Redesigning a minibinder for an OB domain-containing protein from Asteraceae

The binder covers a patch of strands, adjoining loops and a bit of helix on its target, an OB domain-containing protein from Asteraceae. This surface offers an exposed strand edge, nonpolar side chains and several positive charges.

Target sequence: MDYSLAALKLLCVQLKAARATNDSSQSSISLGPILFQRAWLQGVVISLPSTNGGTGRFLVDDGTGVVELSLSRDFLNRDWKLGAYVMVVGGCSIRQDDLPLIKVHKIVDLSGFPHREAM

Starting binder, 92 residues: GLLIMRLYEKDDDDDPFDPPNPDFLIMMQINAAARAGAAKSRKAFVRTMKSLAKKLEKKYGVKYKYESDDDDGIERFTFTLSKGNTLELELQ

Here is the predicted structure of the unmutated complex.
């Protein structure tokens, strides 16, 4: 399997600890020996663009850390709620002095599934 | 052992507020069972995954492939889900 095509299941703390590689030809990220370009994670929505008088960011917290989501305008116009539990898959960016960023490819609202084991 | 999970998702996305794509619900079940089995033993992981895979095949038409590499100590399950997502689990 080509790791560049798959999303790696991660905790936010792991993504924060990951490092961008200096190999510009691959645009990959490393977590120890594991290379990846896309992350798969879950967590609670703790901030939205509408938060704090319209200056908020779309943030997800999984209890180990926080990441920022970049969603298309069509998805941002939907009725997202603070406290929603979401599953996210997307391309990763490790930013200097800021939260990791996920350019969202897929997002699922899982708020109706209260018995989400092992996650 | 180290449990590694990789998702190859299909690009034809649905509305995130429609009922969840059944593949994602199936992936939640697989992830929960994989973590529970792996926490017990390598043998429990394999037994649990095979049992779940047969149930998922019957209920949802999910296909799976199991590979074991005793030389490297790797157990791998690859699920082909009904909406085209592929989930790979590897216990090292």
């Amino acid at each position: 399997m080509d790791y560049s095509l798959a999303a790696l299941k991660l905790l936010c703390v792991q993504l924060k600890a990951a490092r961008a590689t200096n190999d510009s030809s691959q645009s990959s990220i490393s977590l120890g020996p594991i290379l990846f370009q896309r992350a798969w994670l879950q967590g609670v929505v703790i901030s939205l663009p509408s938060t704090n008088g319209g200056t908020g960011r779309f943030l997800v917290d999984d209890g180990t850390g926080v990441v920022e989501l970049s969603l298309s305008r069509d998805f941002l116009n939907r009725d997202w709620k603070l406290g929603a539990y979401v599953m996210v898959v997307g391309g990763c960016s490790i930013r200097q002095d800021d939260l990791p960023l996920i350019k969202v490819h897929k997002i699922v609202d899982l708020s109706g599934f209260p018995h989400r084991e092992a996650m | 052992g180290l449990l590694i999970m990789r998702l190859y998702e299909k690009d034809d996305d649905d509305d995130p507020f429609d009922p969840p794509n059944p593949d994602f619900l199936i992936m939640m079940q697989i992830n929960a069972a994989a973590r529970a089995g792996a926490a017990k033993s390598r043998k429990a992981f394999v037994r649990t995954m095979k049992s779940l895979a047969k149930k998922l095949e019957k209920k949802y038409g999910v296909k799976y492939k199991y590979e074991s590499d005793d030389d490297d100590g790797i157990e791998r399950f690859t699920f082909t889900l009904s909406k085209g997502n592929t989930l790979e689990l590897e216990l090292q």

Every structure and binding outcome here is an in silico prediction, and none is measured.

At the start, the binder's first strand pairs with the target's through backbone hydrogen bonds to Ala7 and Lys9. The loop that follows reaches target Arg38, Arg78 and Trp80, and the binder's first helix lies across target Met87, Phe113 and Met119. Each design is made from, and compared with, the best one so far, called the parent sequence.

Design 1. With tryptophan in place of Leu7, the binder's predicted affinity is lower than that of the parent sequence. Both side chains rest on target Trp40 from the first strand, and the backbone hydrogen bond to target Ala7 survives. Binder Met27 and Asn31 even gain contact with Trp40, so the contacts do not explain the decline. Leucine stays.

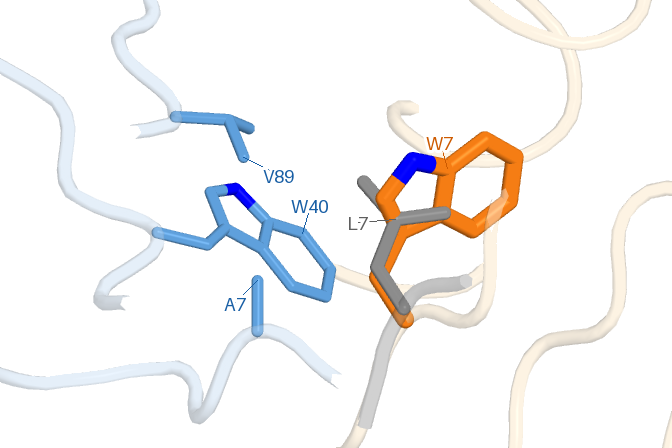
Tryptophan in place of Leu7 near target Ala7, Trp40 and Val89, with the old side chain gray, the new one orange and target residues blue. The close-ups each come from a single predicted structure, whose polar contacts are dashed; the description keeps to bonds found in a majority of the models.

Design 2. After two replacements, isoleucine in place of Met5 and tyrosine in place of Ala32, the binder is predicted to lose much affinity. In the parent, Met5 hydrogen-bonds through its backbone to target Lys9 and leans on Trp40, while Ala32, in the first helix, grazes target Ala118. The variant has no reliable docked position, and either replacement could be responsible.

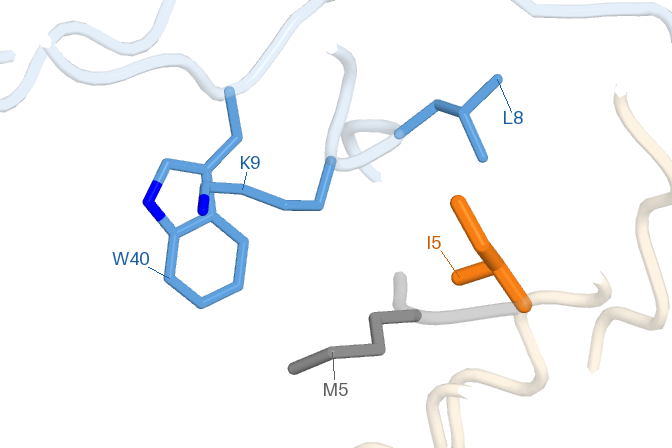
Isoleucine in place of Met5, with target Leu8, Lys9 and Trp40.

Design 3. The variant with leucine in place of Glu9 is expected to bind far less avidly than the parent sequence. Glu9 sits in the loop just past the first strand and forms a salt bridge with target Arg38. Leucine has no charge to offer the arginine, which may be why no convincing complex emerges.

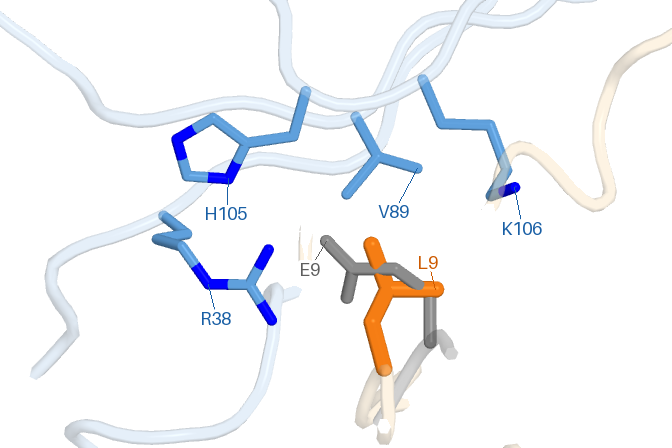
Leucine in place of Glu9 on the parent's pose, near target Arg38 and Lys106.

Design 4. For lysine in place of Met5 with asparagine in place of Lys10, the affinity prediction is a steep decline. Binder Lys10 is a loop residue without a lasting target contact. Lysine at position 5 would bring a positive charge near target Lys9 and Trp40, a plausible liability, but the variant cannot be placed with confidence and the two effects cannot be separated.

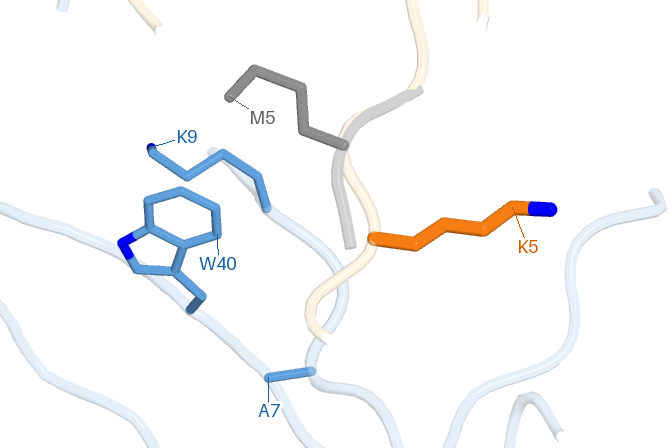
Lysine in place of Met5 on the parent's pose, near target Lys9 and Trp40.

Design 5. With glutamine in place of both Arg6 and Lys10, the binder is predicted to underperform the parent sequence. Gln6, on the first strand, keeps the arginine's contact with target Ala6 and adds Leu8, while position 10 still has no steady partner. The binder shifts, gaining a salt bridge from its Asp15 to target Lys106 but parting its Tyr8 from target Met1. These mixed changes give no clear cause, and the parent is kept.

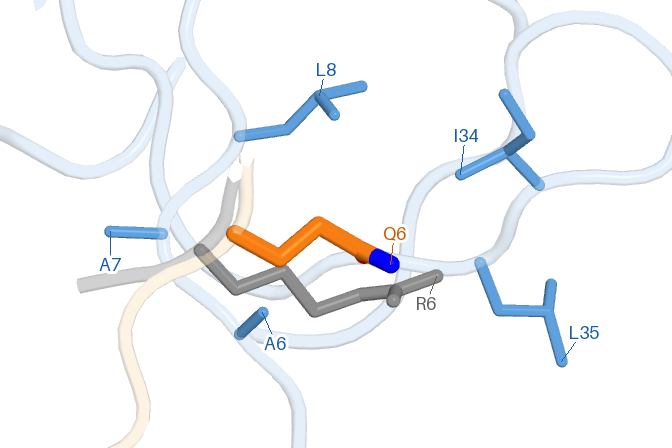
Glutamine in place of Arg6, with target Ala6, Leu8 and Ile34.

Design 6. Given lysine in place of Glu9 and serine in place of Glu88, the binder's computed affinity is far below the parent's, and its placement is uncertain. Glu88, on the fourth strand, has no stable hold on the target. The likelier cause is Lys9 of the binder, which would face target Arg38 with a like charge, although this pair does not isolate it.

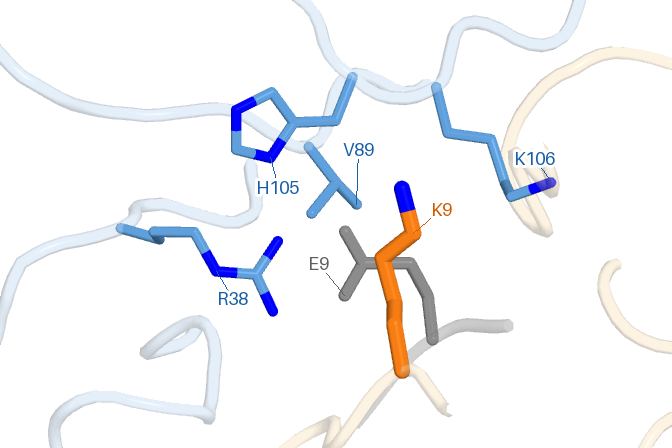
Lysine in place of Glu9 on the parent's pose, near target Arg38 and His105.

Design 7. After the introduction of aspartate in place of Met5 and methionine in place of Arg6, the binder shows a large predicted loss in affinity. These strand neighbors originally touch target Trp40 and Ala6, respectively. A short, charged aspartate seems a poor partner for the tryptophan ring, but without a dependable structure its share of the loss is unknown.

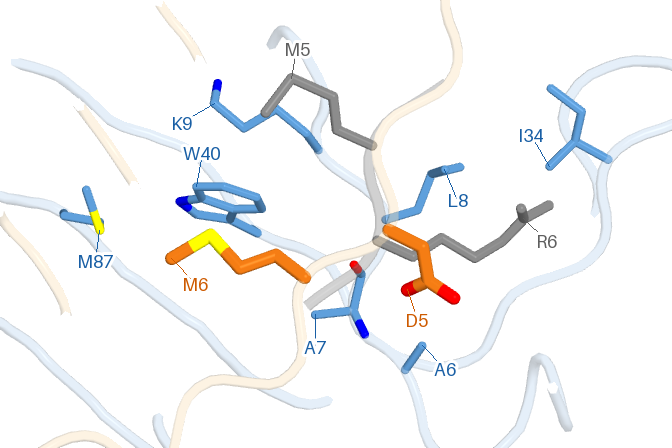
Aspartate in place of Met5 and methionine in place of Arg6 on the parent's pose, near target Ala6, Lys9 and Trp40.

Design 8. The variant with arginine in place of Tyr8 and lysine in place of Glu9 is expected to bind much less avidly than the parent sequence. Tyr8 ends the first strand, lying against target Met1, Leu5 and Ala6. The pair trades that aromatic ring and the acid facing target Arg38 for two positive charges. Either could contribute, and no settled binding mode is found.

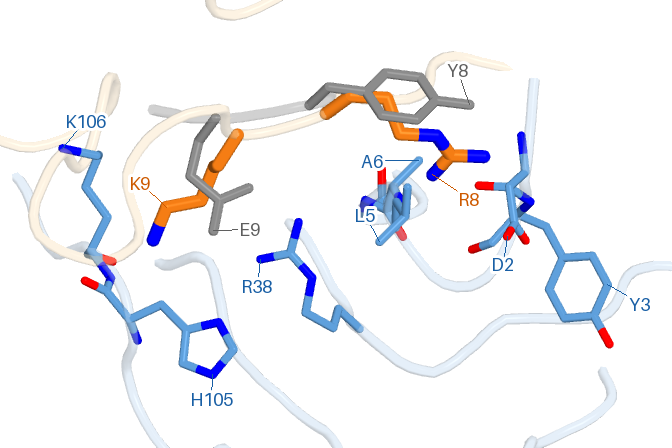
Arginine in place of Tyr8 and lysine in place of Glu9 on the parent's pose, near target Leu5, Ala6 and Arg38.

Design 9. For tryptophan in place of Pro20, the affinity prediction is a sharp drop. The compact proline, in the loop before the first helix, nestles against target Val108 and Phe113. Tryptophan finds no steady partner, and the binder moves, with its Asp15 reaching target Lys106 and its Phe24 reaching Leu110. The larger ring may fit poorly, or the loop may miss the rigidity of proline.

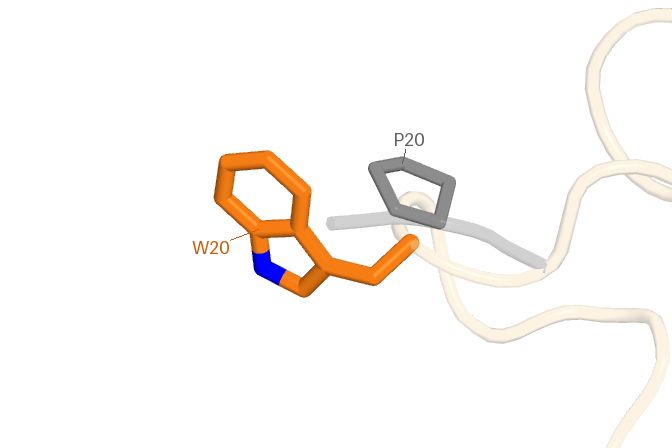
Tryptophan in place of Pro20, with the old binder laid onto the new pose and no target residue near enough to draw.

Design 10. With valine in place of Phe17, the binder is predicted to fall far short of the parent sequence. This loop phenylalanine spreads across target Arg78, Asp79 and Trp80, and the valine variant has no trustworthy pose. Valine is also nonpolar, so the position probably needs the reach or flat face of the ring.

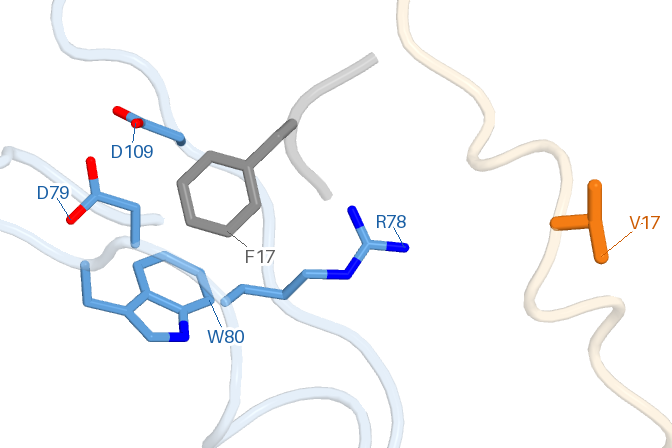
Valine in place of Phe17 on the parent's pose, near target Arg78, Asp79 and Trp80.

Design 11. With asparagine in place of Glu9, predicted affinity is much lower than the parent's, and the docking is unresolved. Asparagine can form hydrogen bonds, but it is shorter than glutamate and neutral. Polarity alone apparently cannot substitute for the salt bridge to target Arg38.

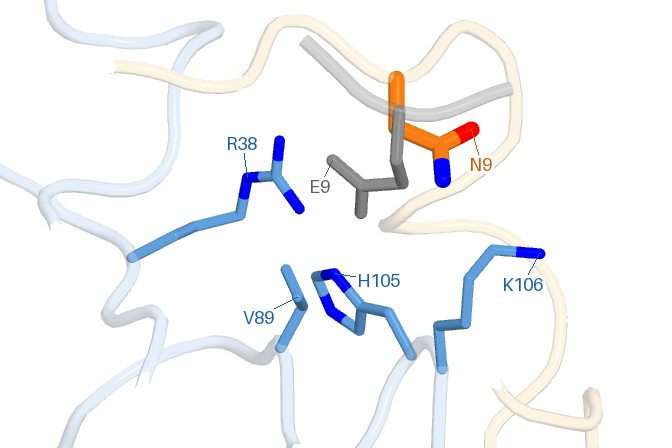
Asparagine in place of Glu9 on the parent's pose, near target Arg38 and Val89.

Design 12. After two loop replacements, arginine in place of Glu9 and serine in place of Asp15, the binder is expected to suffer a large loss in affinity. Both acids form salt bridges in the parent, Glu9 with target Arg38 and Asp15 with target Arg78. No credible complex is obtained, and this design alone cannot show which replacement matters.

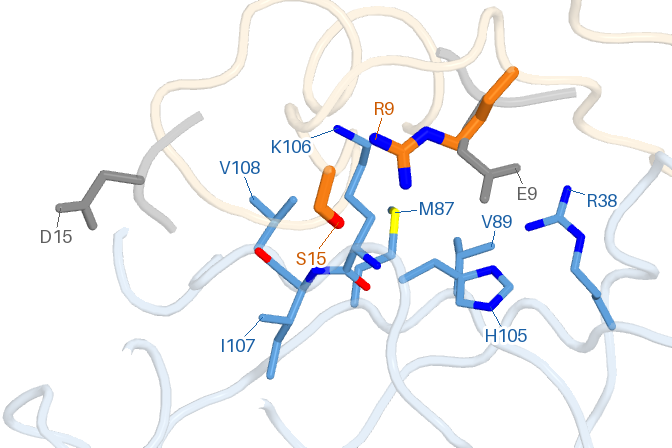
Arginine in place of Glu9 and serine in place of Asp15 on the parent's pose, near target Arg38 and Lys106.

Design 13. The variant with only arginine in place of Glu9 is predicted to bind far less avidly than the parent sequence. It too lacks a reliable pose, so this replacement is enough to account for the loss in design 12. Leucine, asparagine, lysine and arginine all remove the negative charge beside target Arg38, which suggests that the salt bridge helps hold the binder in position.

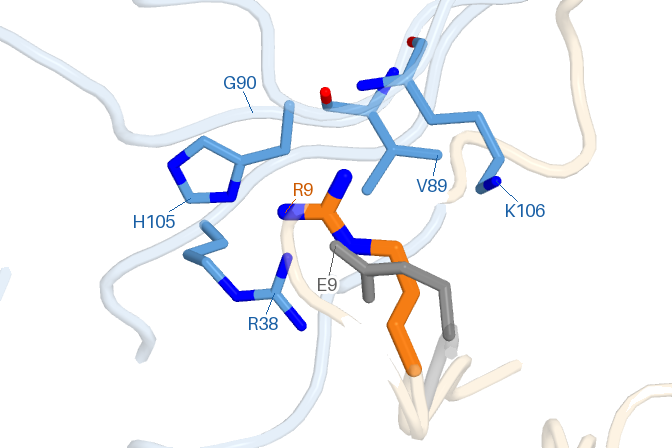
Arginine in place of Glu9 on the parent's pose, near target Arg38 and His105.

Design 14. For phenylalanine in place of Ala32, the affinity prediction is an improvement over the parent sequence. Like the alanine, the new helix residue only brushes target Ala118, though binder Pro20 gains contact with target Leu110. The ring may help seat the helix and its preceding loop, but its direct contact explains little. This design becomes the parent sequence.

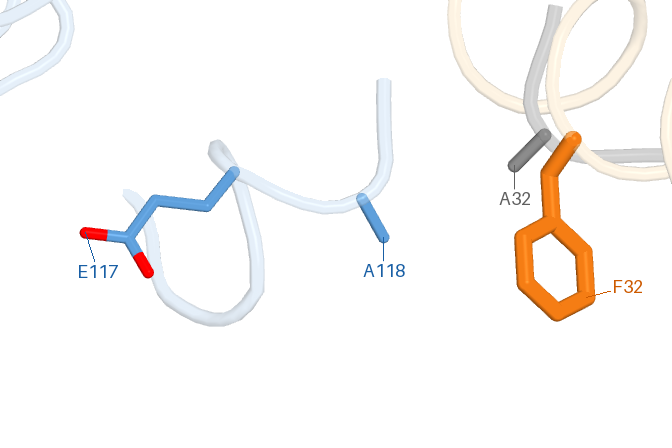
Phenylalanine in place of Ala32, with target Glu117 and Ala118.

Design 15. With glutamate in place of Leu7 and tryptophan in place of Phe24, the binder is predicted to underperform the new parent by a wide margin. Glu7 keeps the strand pairing and the Trp40 contact, adding a salt bridge and a hydrogen bond to target Arg38. In the helix, Trp24 extends from target Met87 to Val89, Lys106 and Val108. However, binder Met5 leaves target Trp40, Asp15 loses target Arg78, and Pro16 leaves target Trp80. The local gains may come at the expense of the wider fit, and neither replacement is kept.

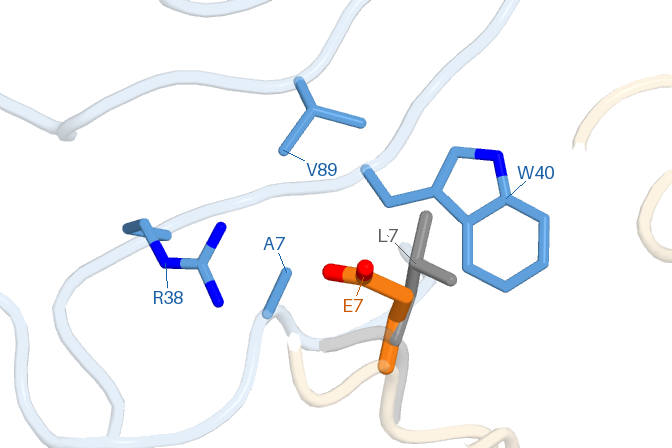
Glutamate in place of Leu7, with target Ala7, Arg38 and Trp40.

Design 16. With threonine in place of Met5 and serine in place of Asp15, predicted affinity is higher than that of the parent sequence. Threonine, whose branched side chain suits strands, keeps the backbone bond to target Lys9 and the Trp40 contact, and also lies against Lys9. Ser15 gives up the salt bridge to target Arg78 and touches Lys106. The pose shifts: binder Phe17 now meets target Trp40 and Met87, and binder Asp12 hydrogen-bonds to Lys106 as Asp14 loses its salt bridge there. Reseating the loop may be the benefit, but neither replacement can be credited alone. Both are kept.

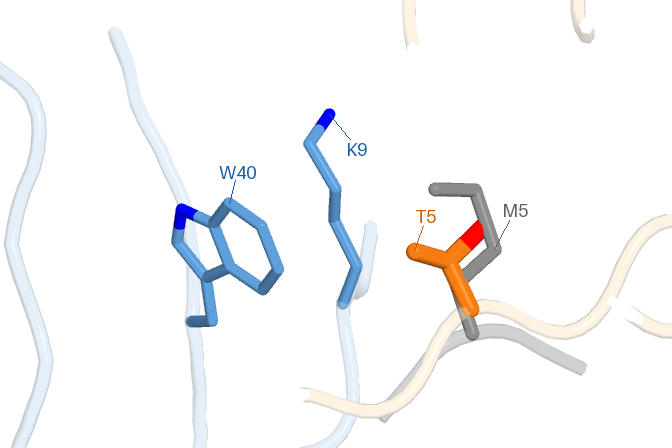
Threonine in place of Met5, with target Lys9 and Trp40.

Design 16 is the best overall. It carries Thr5, Ser15 and Phe32, has a confidently modelled interface, and is predicted to bind far better than the starting binder.

Final sequence: GLLITRLYEKDDDDSPFDPPNPDFLIMMQINFAARAGAAKSRKAFVRTMKSLAKKLEKKYGVKYKYESDDDDGIERFTFTLSKGNTLELELQ

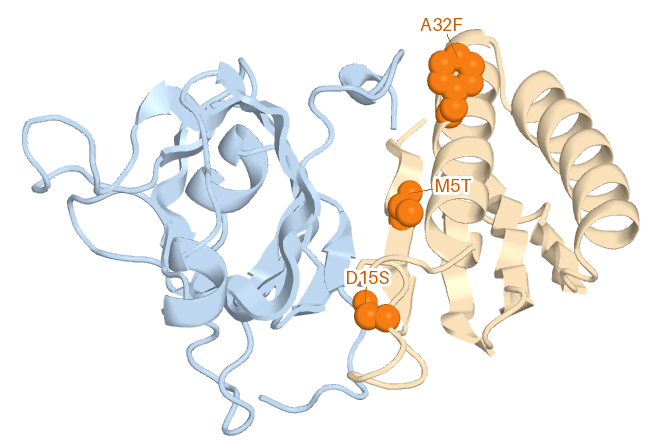
The final complex, with the target pale blue, the binder pale orange and side chains that differ from the start as orange spheres.

For this target, the predictions favor a binder strand that pairs with target Ala7 and Lys9 and covers Trp40, using threonine at position 5 and leucine at 7. They favor glutamate at binder position 9, facing target Arg38, and an aromatic ring at 17, which finally contacts target Trp40, Met87, Val89, Lys106 and Val108. Binder Asp12 and Asp18 complement the charge of target Lys106, although neither is varied here. Along the helix, the final model sets nonpolar Phe24, Leu25 and Met28 against the patch of target Met87, Val108, Leu110 and Phe113, with the favored Phe32 beside target His115 and Ala118.

The predictions argue against a neutral or positive residue at binder position 9, valine at 17, and tryptophan at 7 or 20. Charged residues at position 5 are also suspect, though they appear only alongside other replacements. Extra contacts are a poor guide by themselves, since several designs gain them and still lose predicted affinity.